An exposed isoleucine, close in sequence to an arginine and a glutamate, marks this site on a Sel1 repeat family protein from Brucellaceae. The binder is a 92-residue minibinder that meets it with two helices. All structures and changes in binding described here are computed, not measured.

Target sequence: MAQFQSFNHNENPAAQDRILLEIGMKYAIGRDCEIDVIEAHKWLNIAAIRGNQKAERMRNQVAATMSKSELAAALRCAREWMTAH

Starting binder: LRRRLRRLKRIRKKLNAKIDPLAKAQSKLWAQRRAIIRAAEAAGGPPSPEDQAEIDRLSGKISKITDVLWPLYTKRFDVNDDIEDVEAALAA

Predicted starting complex, target first:
């Protein structure tokens, strides 16, 4: 979680969605972190639920590379994050 | 549409041929970097200056590979989106 910081909830929703998409892409590609499909799916899914269509398409492509247990973990983590925030 | 689908799949195959060896090389660099950090943690402290320099060197190599991989991954995401669209259009 080296690059991750608390989101500024005072920013407009589109900027927050881009930040979530950016974090998901970093984990999907391994920029400044090792590739982590569970984290990638989690963040892309949160962005997709908030309406980001690019995140939705990227999430679906990441999911296609994941095992059932990895996908379940990512969905659980996204649900927990959204419930706490 | 079937000719377009064949062309898109050919493009994807060429992208994967470029992506796969770079992704493998990057994974090995991550493993090397991780091993140094874990060894320092096991020894109860931060990495030595020599180990920190090696971590930084590995991080630089990883970053250079990522710069090459970034446009390739981005293009593959777009190609996969196009394939999905064409497949949907071909479905009855």
């Amino acid at each position: 979680m080296a690059q991750f910081q608390s989101f500024n909830h005072n920013e407009n929703p589109a900027a927050q969605d881009r930040i979530l998409l950016e974090i998901g892409m970093k984990y999907a590609i391994g920029r400044d972190c090792e590739i982590d499909v569970i984290e990638a799916h989690k963040w892309l899914n949160i962005a997709a639920i908030r309406g980001n269509q690019k995140a939705e398409r990227m999430r679906n492509q990441v999911a296609a590379t994941m095992s059932k247990s990895e996908l379940a973990a990512a969905l659980r983590c996204a649900r927990e994050w959204m419930t706490a925030h | 549409l079937r000719r377009r689908l064949r062309r898109l799949k050919r493009i994807r195959k060429k992208l994967n041929a470029k992506i796969d060896p770079l992704a493998k090389a990057q994974s090995k660099l991550w493993a090397q970097r991780r091993a140094i950090i874990r060894a320092a943690e096991a020894a109860g402290g931060p990495p030595s200056p020599e180990d920190q320099a090696e971590i930084d060197r590995l991080s630089g190599k990883i970053s250079k590979i990522t710069d090459v991989l970034w446009p390739l991954y981005t293009k593959r995401f777009d190609v996969n989106d196009d394939i999905e669209d064409v497949e949907a259009a071909l479905a009855a």

Each candidate carries replacements in the parent sequence, meaning the best binder so far, which stays unchanged until a candidate improves on it.

Problem: Is the N80L candidate predicted to bind the target more tightly than the parent sequence does?

Solution: No, less tightly. The binder's Asn80, on helix 2, rests against the target's Gln61 and hydrogen-bonds to it. A leucine side chain cannot make that bond, which may be why no reliable pose emerges.

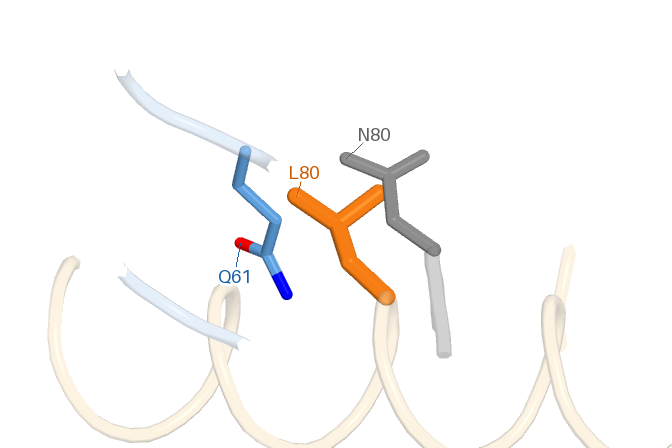
N80L beside the target's Gln61, with the old side chain gray, the new one orange and the target blue. Throughout, dashed lines are the polar contacts of just the one model drawn; a bond that most other predictions lack is treated as absent in the text.

Problem: Is Y73R+F77K expected to weaken or strengthen association with the target?

Solution: It weakens the predicted association greatly. On helix 2, the binder's Tyr73 covers the target's Ile29, and its Phe77 lies against the target's Met58 and Gln61. Two new charges probably suit this largely nonpolar surface poorly, though their effects cannot be separated.

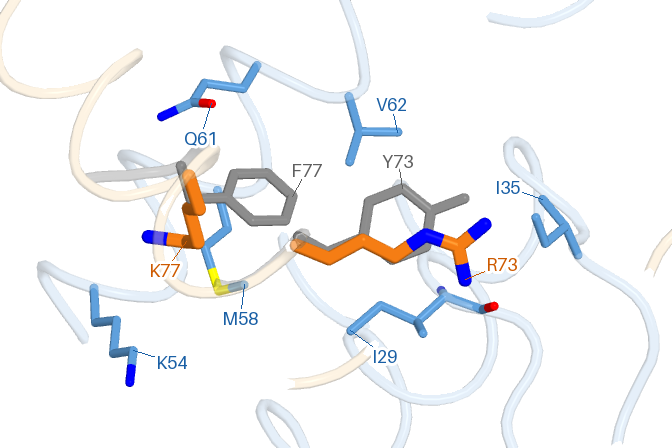
Y73R+F77K overlaid on the parent's pose, near the target's Ile29, Met58 and Gln61.

Problem: Where does R34Y land in predicted binding relative to the parent sequence?

Solution: Below it. Arg34, on the binder's helix 1, forms a salt bridge with the target's Glu34. Neutral tyrosine cannot pair charges, a likely reason the candidate's placement is uncertain.

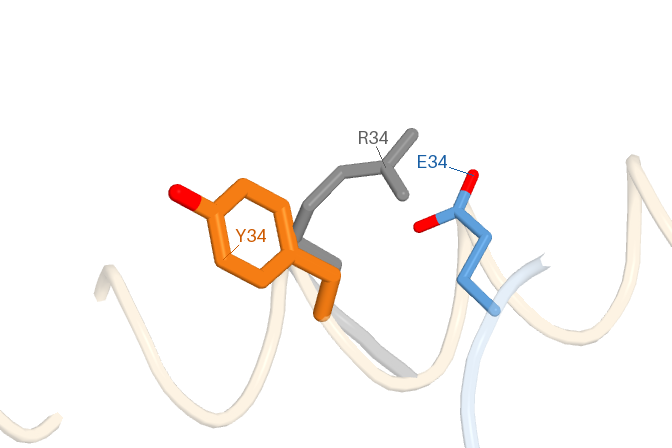
R34Y overlaid on the parent's pose, beside the target's Glu34.

Problem: Does W30K+D67E bind more tightly in the prediction?

Solution: No, less tightly. The binder's Trp30, on helix 1, leans on the target's loop at Cys33 and Glu34, while its Asp67, on helix 2, grazes the target's Arg31. Lysine may cover the loop less well, but either replacement could be responsible.

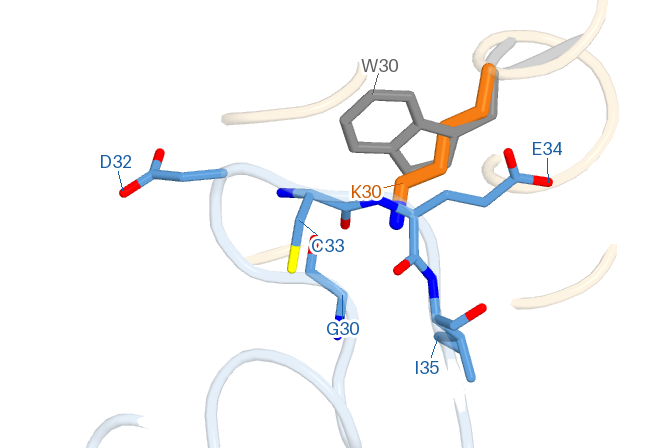
W30K overlaid on the parent's pose, near the target's Cys33 and Glu34.

Problem: Does R76Y+F77Y weaken or strengthen the modelled association?

Solution: It weakens it. The binder's Arg76, on helix 2, only brushes the target's Gln61, whereas its Phe77 sits against the target's Met58 and Gln61. An added hydroxyl might be awkward beside methionine, although losing the arginine could also account for the result.

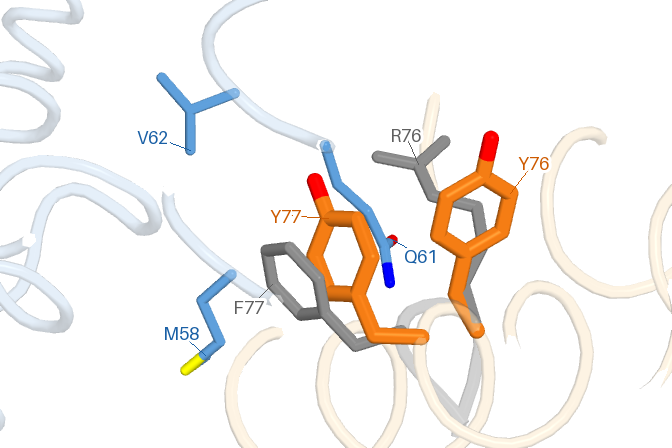
R76Y+F77Y overlaid on the parent's pose, near the target's Met58, Gln61 and Val62.

Problem: Where does the prediction place R76A relative to the parent sequence?

Solution: Below it. The marginal contact between the binder's Arg76 and the target's Gln61 does not explain this loss.

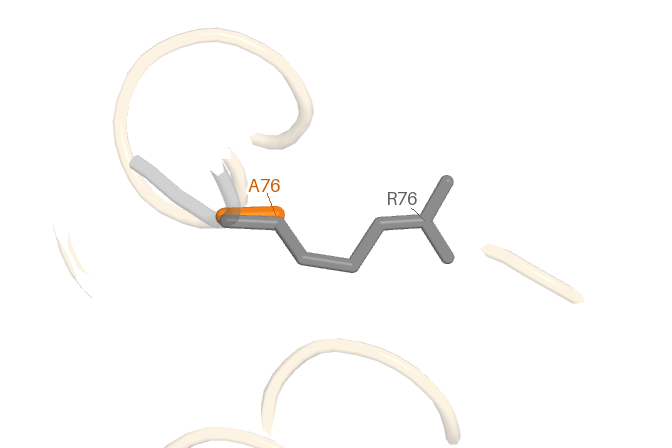
R76A overlaid on the parent's pose, with no target residue near enough to draw.

Problem: Is W30V expected to bind more tightly than the parent sequence?

Solution: No, less tightly. Valine is probably too short to reach the target's Cys33 and Glu34 as tryptophan does, and the complex has no well-defined arrangement.

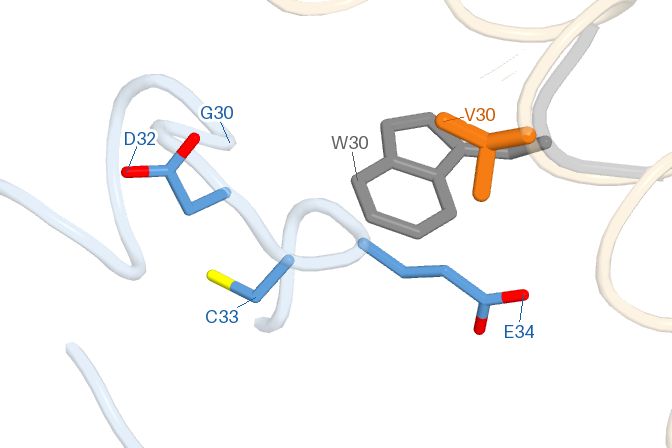
W30V near the target's Cys33 and Glu34.

Problem: Does D81A weaken or strengthen the computed association?

Solution: It strengthens it, and D81A joins the parent sequence. The binder's Asp81, on helix 2, forms a salt bridge with the target's Arg57 and a hydrogen bond with its Gln61. Ala81 instead makes a backbone hydrogen bond to that arginine, and the binder's Glu84 takes over the salt bridge. The smaller side chain may let the arginine settle with a better-placed partner.

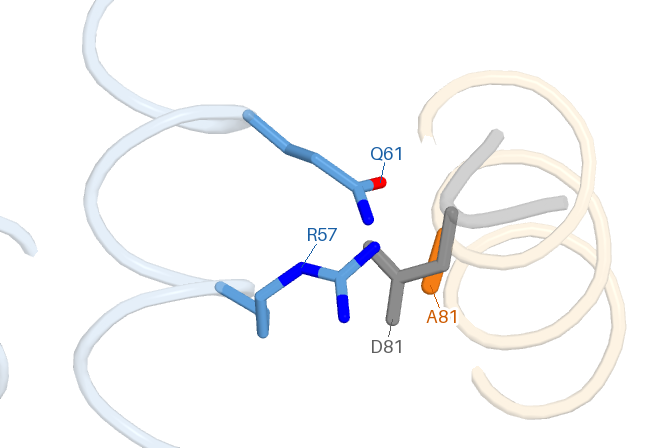
D81A beside the target's Arg57 and Gln61.

Problem: Where does T66F land in predicted binding against the new parent sequence?

Solution: Far below it. The binder's Thr66, on helix 2, nestles against the target's Arg31. A bulky ring plausibly crowds that loop, though no dependable pose is available to confirm this.

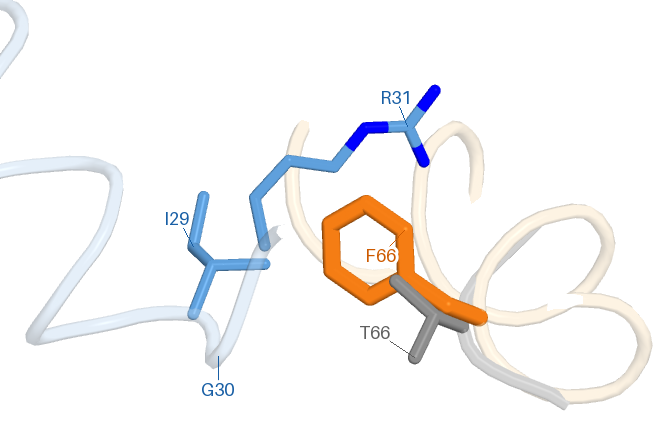
T66F overlaid on the parent's pose, near the target's Ile29, Gly30 and Arg31.

Problem: Is F77S predicted to hold the target more tightly?

Solution: No, much less tightly. Small, polar serine presumably cannot replace the broad surface that phenylalanine offers to the target's Met58 and Gln61.

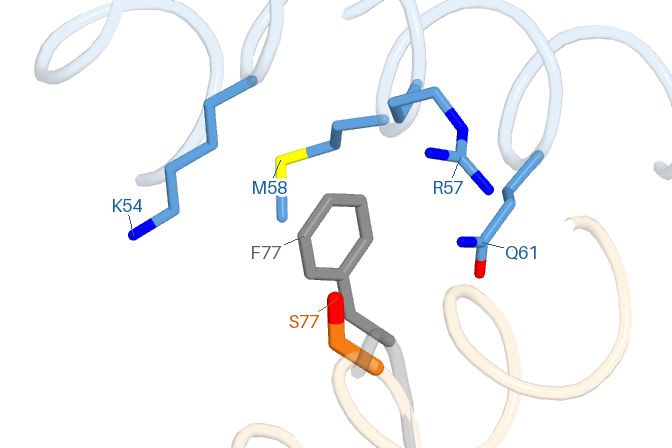
F77S overlaid on the parent's pose, near the target's Met58 and Gln61.

Problem: Does W30R weaken or strengthen the predicted association?

Solution: It strengthens it greatly, and W30R is carried forward. Tryptophan simply lies against the target's Cys33 and Glu34. Arginine hydrogen-bonds to the target's backbone at Gly30 and Cys33, contacts its Gly30 and Ile35, and forms a salt bridge with its Glu34.

The binder's Arg33 now also pairs with that glutamate, while its Trp70 and Ala81 settle against the target's Lys26 and Arg57, respectively. Arginine's flat, charged tip can donate hydrogen bonds over a wider span than lysine's, which seems to suit this acidic loop.

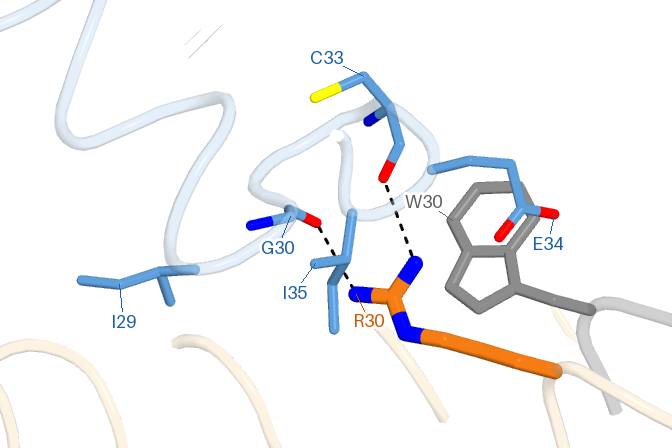
W30R among the target's Gly30, Cys33, Glu34 and Ile35.

Problem: Where does T66Q stand in computed binding relative to the parent sequence?

Solution: Far below it. Glutamine is polar like threonine but, like phenylalanine, larger. Together, the two replacements suggest that the spot beside the target's Arg31 calls for a compact side chain.

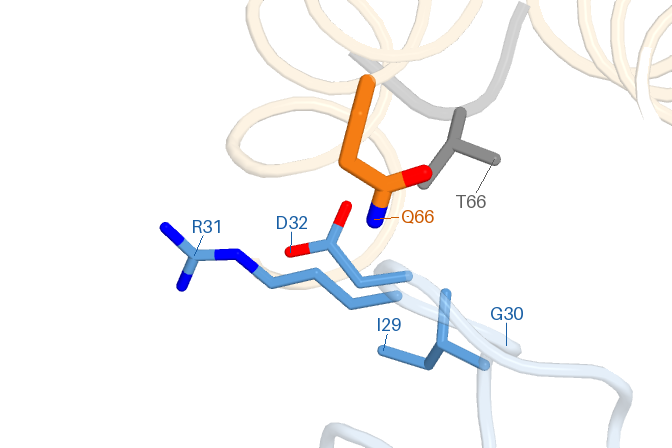
T66Q near the target's Gly30 and Arg31.

Problem: Is Q26F+R30Y expected to bind more tightly than the parent sequence?

Solution: No, much less tightly. The binder's Gln26, on helix 1, scarcely reaches the target's Ile29, whereas its Arg30 grips the neighbouring loop. Tyrosine cannot reproduce that combination of charge and hydrogen bonds, a likely cause, although Q26F may contribute.

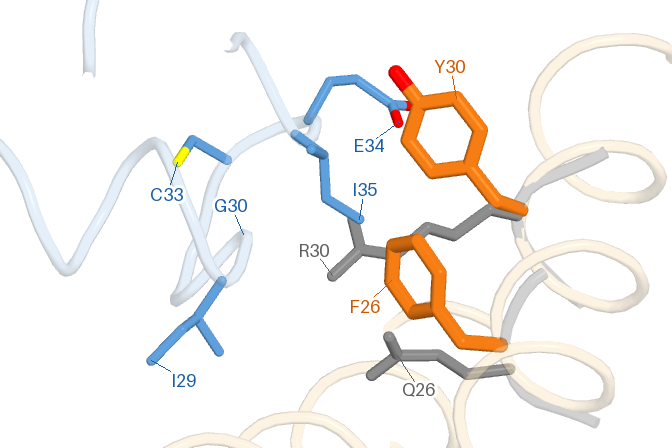
Q26F+R30Y overlaid on the parent's pose, near the target's Ile29, Gly30, Cys33 and Glu34.

Problem: Does F77E weaken or strengthen the modelled association?

Solution: It weakens it sharply. Glutamate removes the ring and would bring a charge to the target's nonpolar Met58. As with serine, lost hydrophobic contact is the probable explanation.

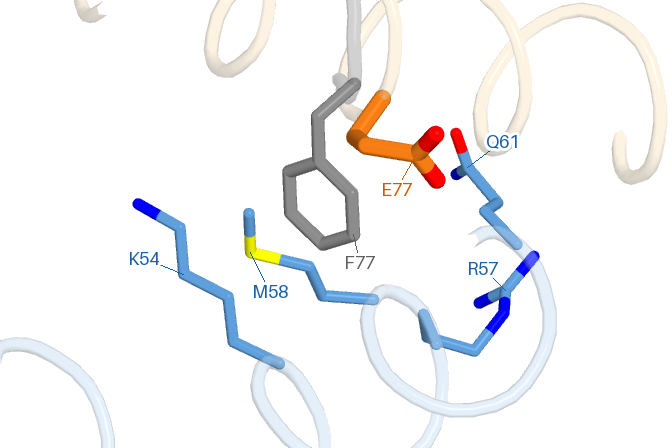
F77E overlaid on the parent's pose, near the target's Arg57, Met58 and Gln61.

Problem: Where does R38E+Y73K land in predicted binding relative to the parent sequence?

Solution: Above it, and both replacements are kept. Position 38, on the binder's helix 1, makes no lasting target contact before or after. The binder's Lys73 lies against the target's Ile29 as tyrosine does, presumably through its hydrocarbon stem. Its Phe77 gains contact with the target's Val62, while its Arg30 loses packing against the target's Gly30 but keeps the hydrogen bond. These shifts do not reveal which replacement helps.

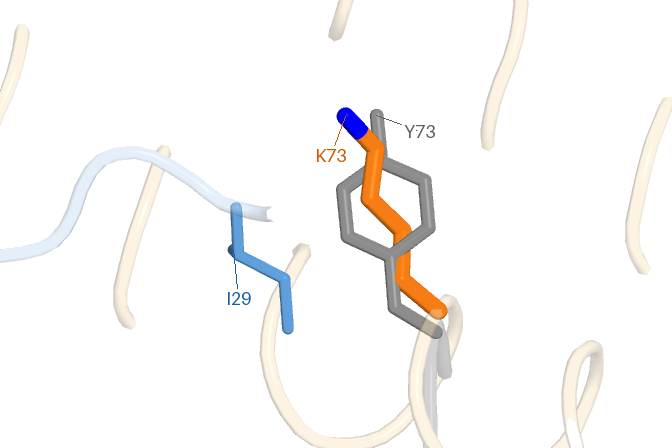
Y73K beside the target's Ile29.

Problem: Is K73R predicted to bind more tightly than the parent sequence?

Solution: No, much less tightly. The charge is unchanged, so shape may matter: arginine's broad polar tip could fit the target's Ile29 less well than lysine's stem or tyrosine's ring. Without a trustworthy pose, this remains conjecture.

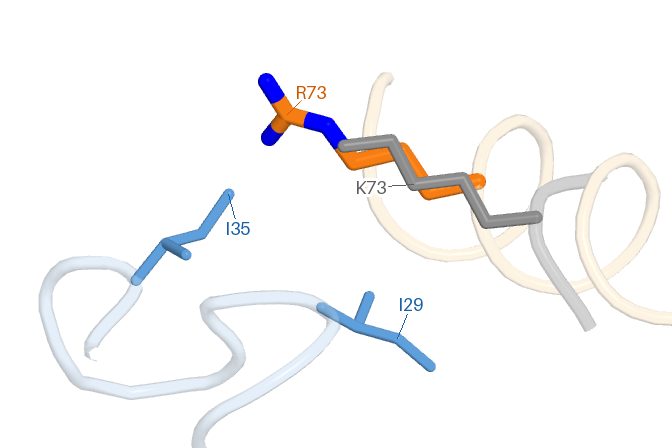
K73R near the target's Ile29 and Ile35.

The best design overall is W30R+R38E+Y73K+D81A, which has a confidently modelled interface and is predicted to bind far better than the starting binder.

Final binder: LRRRLRRLKRIRKKLNAKIDPLAKAQSKLRAQRRAIIEAAEAAGGPPSPEDQAEIDRLSGKISKITDVLWPLKTKRFDVNADIEDVEAALAA

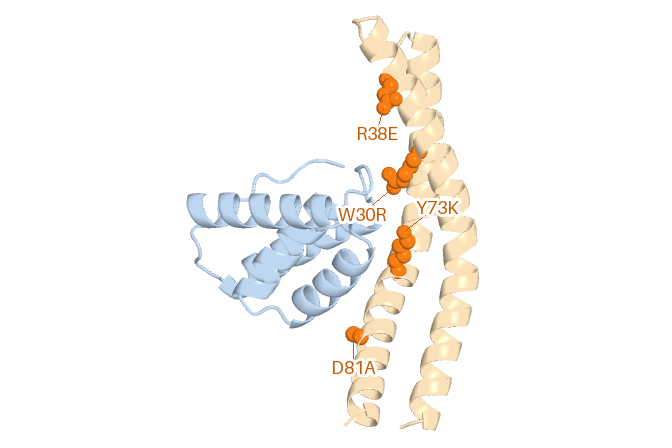
The final complex, with the target pale blue, the binder pale orange and the side chains that differ from the start as orange spheres.

Against the target's loop, the predictions favor arginine at binder position 30, where it engages both the backbone and the target's Glu34, supported by the binder's Arg33 and Arg34. Beside the target's Arg31, they favor the binder's compact Thr66, with its Asp67 supplying a salt bridge.

At the centre, the binder's Trp70, never replaced here, spans the target's Met25, Lys26, Ile29 and Arg31. The preferred design also sets its Lys73, introduced together with Glu38, against that isoleucine, and its Phe77 against the target's Met58, Gln61 and Val62. Farther along, the predictions favor the binder's Asn80 as a hydrogen-bonding partner for the target's Gln61, and a small alanine at binder position 81, leaving the binder's Glu84 and Asp85 to pair with the target's Arg57.

In the binder, they disfavor valine at 30, tyrosine at 34, larger side chains at 66, arginine at 73, alanine at 76, small polar or charged residues at 77, and leucine at 80.